# Teaching an Antibody to Hold a Helix: Mutations at a DUF2442 Surface

The target is a DUF2442 domain-containing protein from Nitrospira, and the sequence shown may be only one domain of it. The binder is an antibody Fv, a VH paired with a VL. Each mutant below is compared with the reference, meaning the best design so far. The structures and binding effects described here are plausible, but all are computed and none has been measured.

Target sequence: MVTNEPRISTIEVSDETITAQLTDGRKISVPLVWSWRLTNATPEQRKNFQIIGNGHGVHWPDVDEDISAIGMLEGLPARPVKHPV

Starting binder, VH and VL: VH: EVQLQESGPSLVKPSQTLSLTCSVTGDSSKIKFWSWIRKFPGNKLEYMGYIHILDITGYHPSLKSRISITRDTSKNQYYLQLNSVTTEDTATYYCASLQQNVWGAGTTVTVSS VL: DIVLTQSPATLSVTPGDSVSLSCRASQSVLNQLHWYQQKSHESPRLLIKYASTLESGIPSRFSGSGSGTDFTLSINSVETEDFGMYFCQQGYDPTVTFGGGTKLEIK

Residues are numbered sequentially along each chain, not by an antibody numbering scheme.

## The site

The target offers a helical stretch holding V33, W34, W36, R37, T39 and N40, with Q45 in a helix further along. Around it lie P31 and D64 in strands, and D15, T42 and V63 in loops. The surface therefore mixes greasy, aromatic, polar and charged patches.

In the starting model, VH covers one side. F33 packs against V33, W36 and T39, Y50 against W36, and H52, I53 and L54 against V33, with L54 also reaching P31. The K32 side chain hydrogen-bonds to the backbone of D15, and Q99 hydrogen-bonds to N40.

VL covers the other side. L30 packs on V63, N31 hydrogen-bonds to Q45, and the Y50 side chain hydrogen-bonds to the backbone of N40 while packing on T42. In CDR-L3, G91 makes a backbone hydrogen bond to W36, Y92 engages R37 and D64, and P94 and V96 pack on W36.

## VH Q99->S + VL G91->W

If VH Q99->S and VL G91->W are introduced into the binder, predicted binding to the target weakens greatly. The reference stays as it is. In it, VH Q99 in CDR-H3 bonds with the target's N40, and VL G91 in CDR-L3 holds W36 through its backbone. The mutant has no reliably modelled placement, so its new contacts cannot be read and neither mutation can be singled out.

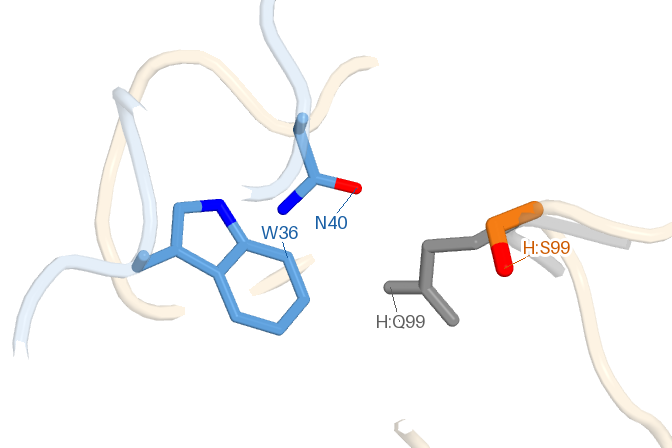
Close-up of VH Q99->S laid onto the reference pose, with the old side chain in gray, the new one in orange and target residues W36 and N40 in blue. Each close-up shows one of several predicted models, with close polar atoms joined by dashes; the text follows the consensus of the predictions, so the two can differ.

## VH Y50->L + VL G91->V

VH Y50->L + VL G91->V weakens predicted binding by a large margin, and the reference is kept. VH Y50, in CDR-H2, packs its ring on the target's W36, while VL G91 bonds to W36 through its backbone. The mutant's pose is too uncertain to show what replaces these contacts. Leucine is greasy but not aromatic, so the lost ring may matter beside W36, though VL G91->V could equally be responsible.

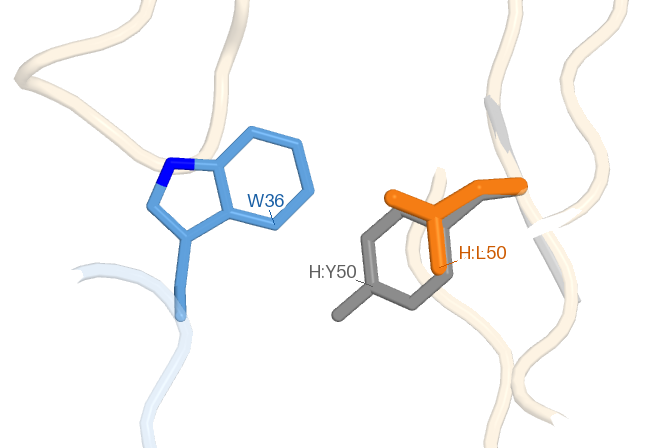
Close-up of VH Y50->L laid onto the reference pose, with target residue W36 drawn.

## VL Y50->D + VL Y92->I

The predicted change in binding for VL Y50->D + VL Y92->I is a decrease, so the reference stands. VL Y50 in CDR-L2 had bonded to the backbone of the target's N40 and packed on T42; D50 keeps no lasting contact. VL Y92 had engaged R37 and D64; I92 comes only loosely near the target's Q50, in a pose that has shifted. One likely factor is that isoleucine's side chain cannot form hydrogen bonds, which suits a charged patch poorly.

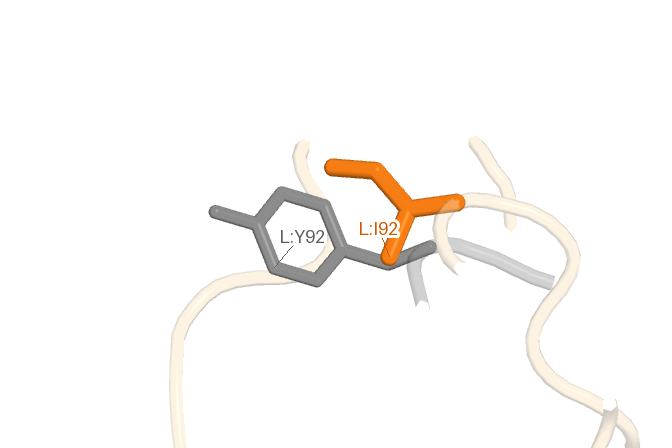
Close-up of VL Y92->I with the old binder laid onto the new pose, where no target residue is close enough to be drawn.

## VH H52->N + VL Y92->K

Consider VH H52->N + VL Y92->K, which is predicted to improve binding. This mutant becomes the new reference. VH H52, in CDR-H2, had packed on the target's V33, and the smaller N52 touches it only lightly. VL K92 keeps the backbone hydrogen bond to R37 and forms a salt bridge with D64, although its positive charge also sits near that of R37. Attraction to D64 may outweigh this repulsion, but the pair does not show which mutation helps.

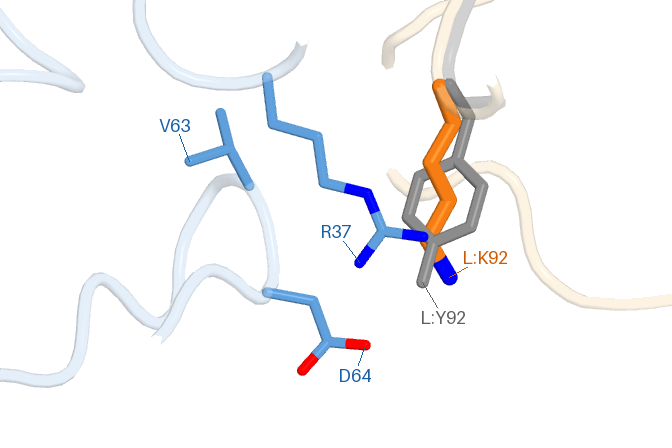
Close-up of VL Y92->K, with target residues R37, V63 and D64 drawn.

## VH I53->L + VL L30->H

When binding to the target is assessed for the VH I53->L + VL L30->H mutant, it is predicted to bind less strongly than the reference, which is retained. VH L53, in CDR-H2, still packs on the target's V33. VL H30, in CDR-L1, packs on D62 and V63 and gains a hydrogen bond to the backbone of P61, where L30 had packed on V63 and D64. Nearby, VL Q32 also gains a bond to the backbone of N40, while VL K92 trades packing on R37 for packing on D64. The contacts do not explain the decline.

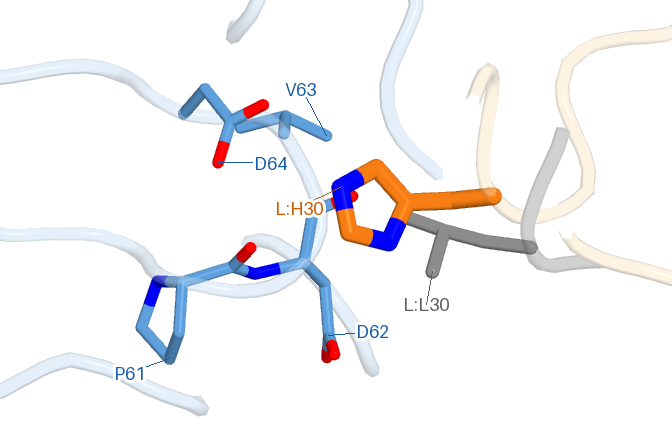
Close-up of VL L30->H, with target residues P61, D62, V63 and D64 drawn.

## VH F33->Y + VH Y50->R

Consider VH F33->Y + VH Y50->R. Relative to the reference, the predicted affinity for the target is lowered, and by a lot, so neither mutation is carried forward. VH F33, in CDR-H1, packs on the target's V33, W36 and T39, and VH Y50 packs on W36. The model cannot place the mutant dependably. Replacing the aromatic ring at VH 50 with a charged chain is a plausible problem beside W36, but the effect of F33->Y cannot be separated from it.

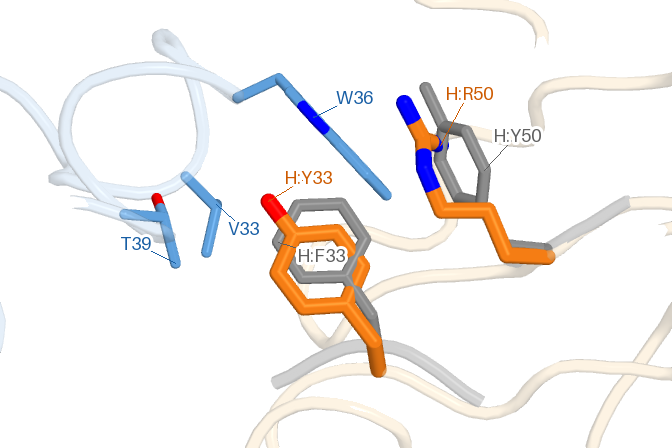
Close-up of VH F33->Y and VH Y50->R laid onto the reference pose, with target residues V33, W36 and T39 drawn.

## VH I53->Y + VL L30->I

If VH I53->Y and VL L30->I are introduced, binding is predicted to weaken greatly. The reference remains. VH Y53 still packs on the target's V33, and VL I30 packs on D62 and V63, losing L30's contact with D64. VL Q32 gains a hydrogen bond to the backbone of N40, while VL K92 no longer packs on R37. These modest changes do not account for so large a drop.

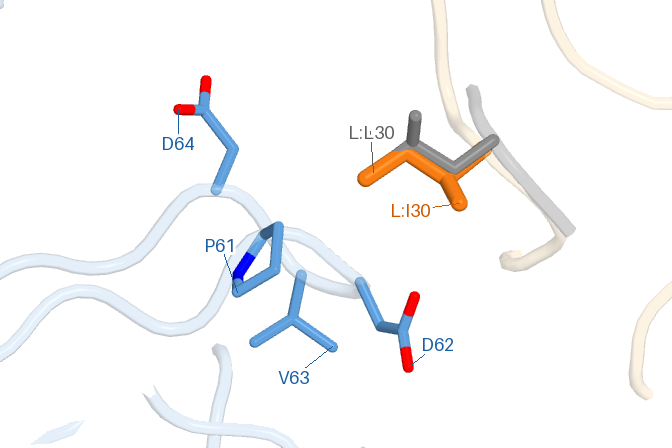
Close-up of VL L30->I, with target residues P61, D62, V63 and D64 drawn.

## VL N31->T + VL G91->S

VL N31->T + VL G91->S improves predicted binding and becomes the new reference. VL T31, in CDR-L1, keeps the hydrogen bond to the target's Q45, and VL S91 keeps the backbone bond to W36. VL Q32 gains a side-chain bond to the backbone of N40, but VL K92 loses its salt bridge with D64. Threonine, like asparagine, can hydrogen-bond, which fits the preserved link to Q45. What produces the gain is unclear.

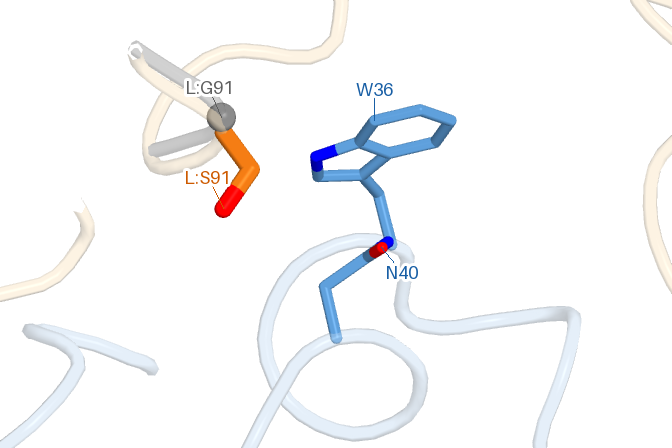
Close-up of VL G91->S, with target residues W36 and N40 drawn.

## VH L54->I + VL P94->A

For VH L54->I + VL P94->A, the predicted change in binding is essentially none, and the reference is kept. VH I54, in CDR-H2, still packs on the target's V33 but no longer on P31; VL A94, in CDR-L3, still packs on W36. Elsewhere VH K32 packs on T39, and VL D93 gains a backbone bond to W36 and a salt bridge with R37. Both mutations swap one uncharged, nonpolar side chain for another, which may be why little changes overall.

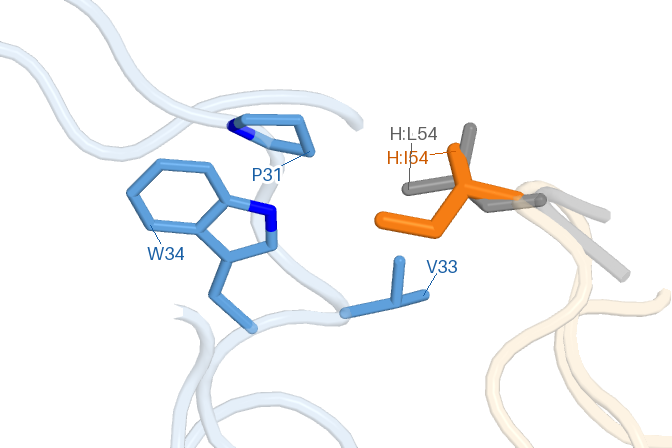
Close-up of VH L54->I, with target residues P31, V33 and W34 drawn.

## VL T31->A + VL Y50->W

Consider VL T31->A + VL Y50->W, which is predicted to worsen binding greatly. The reference is unchanged. VL A31 loses contact with the target, including T31's hydrogen bond to Q45, as expected for a side chain that cannot form one. VL W50 keeps both the bond to the backbone of N40 and the packing on T42. Salt bridges also appear from VL K92 to D64 and from VL D93 to R37, so the contacts alone do not explain the size of the loss.

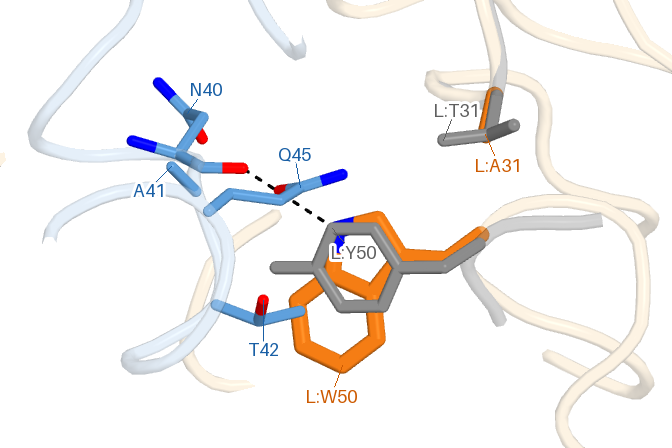
Close-up of VL Y50->W and VL T31->A, with target residues N40, A41, T42 and Q45 drawn.

## VL Y50->E + VL V96->L

Tested for binding to the target, the VL Y50->E + VL V96->L mutant is predicted to bind far less strongly than the reference, which stays. VL Y50 bonds to the backbone of the target's N40 and packs on T42, while VL V96 in CDR-L3 packs on W36. No trustworthy placement emerges for either new side chain. Glutamate swaps an aromatic ring for a negative charge, a possible cause, but V96->L may contribute.

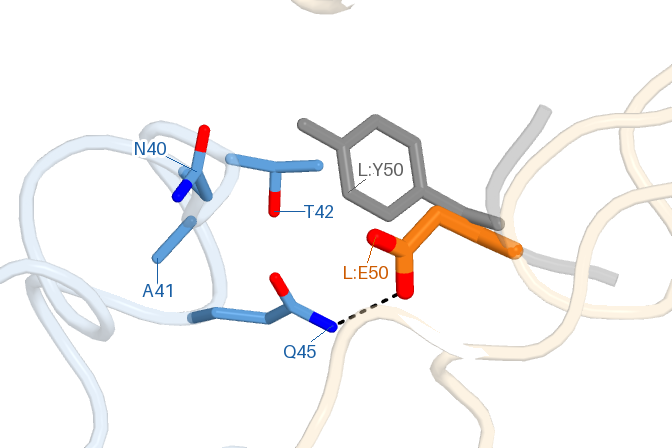
Close-up of VL Y50->E, with target residues N40, A41, T42 and Q45 drawn.

## VH N52->D + VH Q99->T

Consider VH N52->D + VH Q99->T. Relative to the reference, predicted affinity is lowered, and the reference is retained. VH D52 makes only light contact with the target's V33, where N52 had packed. VH T99, in CDR-H3, loses Q99's hydrogen bond to N40 and merely skims that residue, while VH K32 gains packing on T39. Placing a negative charge near greasy V33 may be unfavorable, though the pair leaves the cause open.

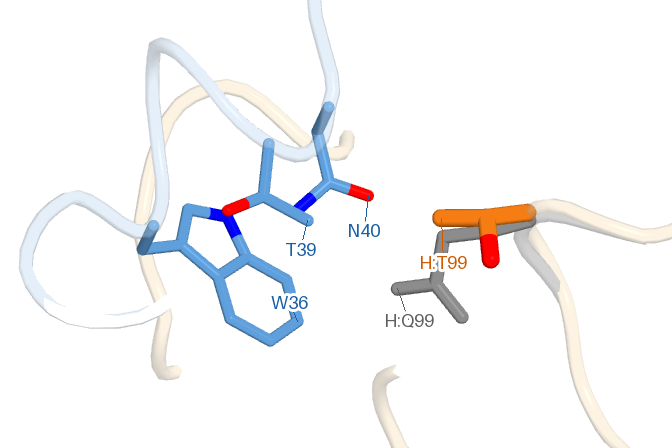
Close-up of VH Q99->T, with target residues W36, T39 and N40 drawn.

## VH Y50->H + VH L54->R

If VH Y50->H and VH L54->R are introduced, predicted binding weakens greatly, so the reference holds. VH Y50 packs on the target's W36, and VH L54 on P31 and V33. The mutant's arrangement cannot be modelled with confidence. Arginine puts a positive charge where a greasy side chain had met P31 and V33, a likely mismatch, but histidine at VH 50 is also untested on its own.

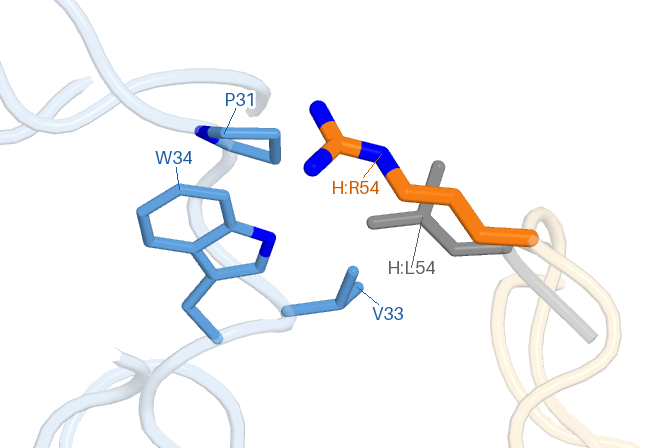
Close-up of VH L54->R laid onto the reference pose, with target residues P31, V33 and W34 drawn.

## VL L30->K + VL Y50->E

VL L30->K + VL Y50->E weakens predicted binding by a large margin, and the reference is kept. VL K30 gains a salt bridge with the target's D64 and packs on D62, but gives up L30's contact with V63. VL E50 still packs on T42 and bonds to Q45, yet loses the bond to the backbone of N40. VL Q32 loses its own bond to Q45, while VL K92 regains its salt bridge with D64. The added charged contacts may not repay the lost greasy and polar ones.

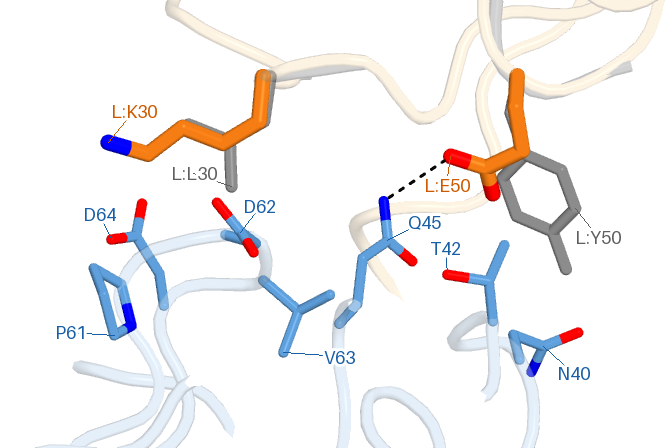
Close-up of VL Y50->E and VL L30->K, with target residues N40, T42, Q45, P61, D62, V63 and D64 drawn.

## VH Q99->T + VL S91->F

The predicted change in binding for VH Q99->T + VL S91->F is an increase, and this mutant becomes the reference. VH T99 gives up Q99's hydrogen bond to the target's N40 and stays only in loose contact. VL F91 keeps the backbone bond to W36 and adds packing on N40. VH K32 now packs on D15 and T39, while VH F33 gains N40 and loses V33. The larger F91 side chain may compensate for the contact lost at VH 99, but the two mutations were not separated.

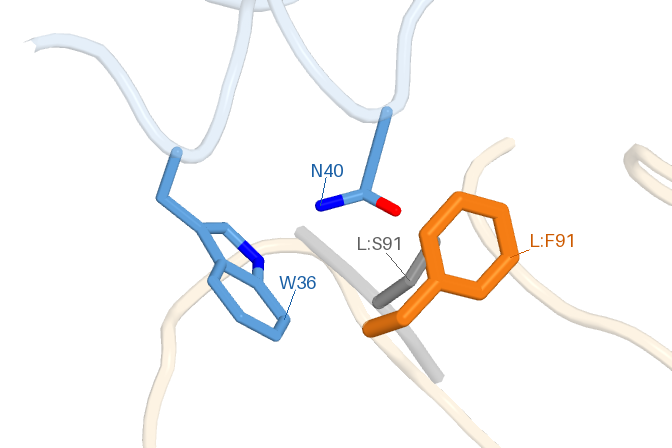
Close-up of VL S91->F, with target residues W36 and N40 drawn.

## The final design

The last reference is the best design overall, and is predicted to bind far better than the start. It carries VH H52->N and Q99->T, with VL N31->T, G91->F and Y92->K.

Final binder, VH and VL: VH: EVQLQESGPSLVKPSQTLSLTCSVTGDSSKIKFWSWIRKFPGNKLEYMGYINILDITGYHPSLKSRISITRDTSKNQYYLQLNSVTTEDTATYYCASLTQNVWGAGTTVTVSS VL: DIVLTQSPATLSVTPGDSVSLSCRASQSVLTQLHWYQQKSHESPRLLIKYASTLESGIPSRFSGSGSGTDFTLSINSVETEDFGMYFCQQFKDPTVTFGGGTKLEIK

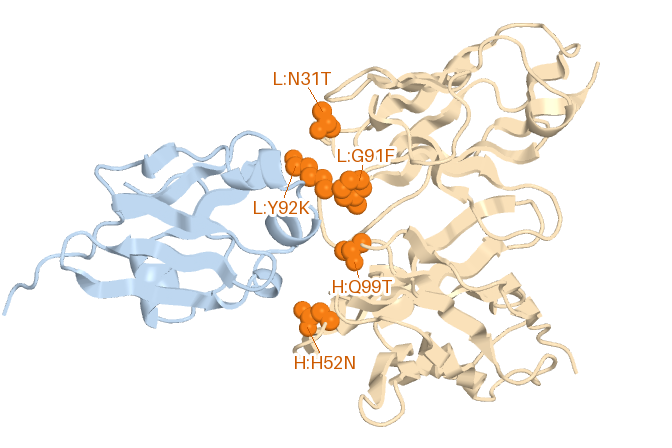
The whole final complex, with the target in pale blue, the binder in pale orange and the side chains that differ from the start as orange spheres.

## What this target wants from a binder

The predictions favor an aromatic and greasy VH face. Y50 belongs against W36: L, R and H there all accompany large predicted losses, though always with a second mutation. F33 packs on W36, T39 and N40, while I53 and L54 cover V33. Leucine or tyrosine at VH 53 appears only in weaker mutants. At VH 54, isoleucine appears in a neutral pair and arginine in a poor one, so greasy side chains look safer. VH K32 suits D15, with both a hydrogen bond and a salt bridge in the final model.

On VL, the predictions favor keeping Y50. D, E and W all appear in weaker mutants, and W fares badly even with the tyrosine's contacts preserved, so those contacts are not the whole story. L30 is best left greasy and unchanged, since H, I and K all come with losses. Position 31 should be able to hydrogen-bond to Q45, as N and T do and A cannot.

CDR-L3 is more adaptable. Position 91 holds W36 through its backbone; S and F appear in improved mutants, W and V in poor ones, so size alone is no guide. K92 is favored over the original tyrosine as part of a pair, but its salt bridge with D64 comes and goes, and is absent from the final model. P94 and V96 supply nonpolar contact with W36.

VH 52 and 99 depend on their partners. N52 arrives with a gain and D52 with a loss, so a negative charge there is best avoided. T99 appears once in a weaker mutant and once in a stronger one, which suggests the hydrogen bond from Q99 to N40 is dispensable when the rest of the interface compensates. Because every mutation was tested in a pair, these are leanings to test one at a time, not settled rules.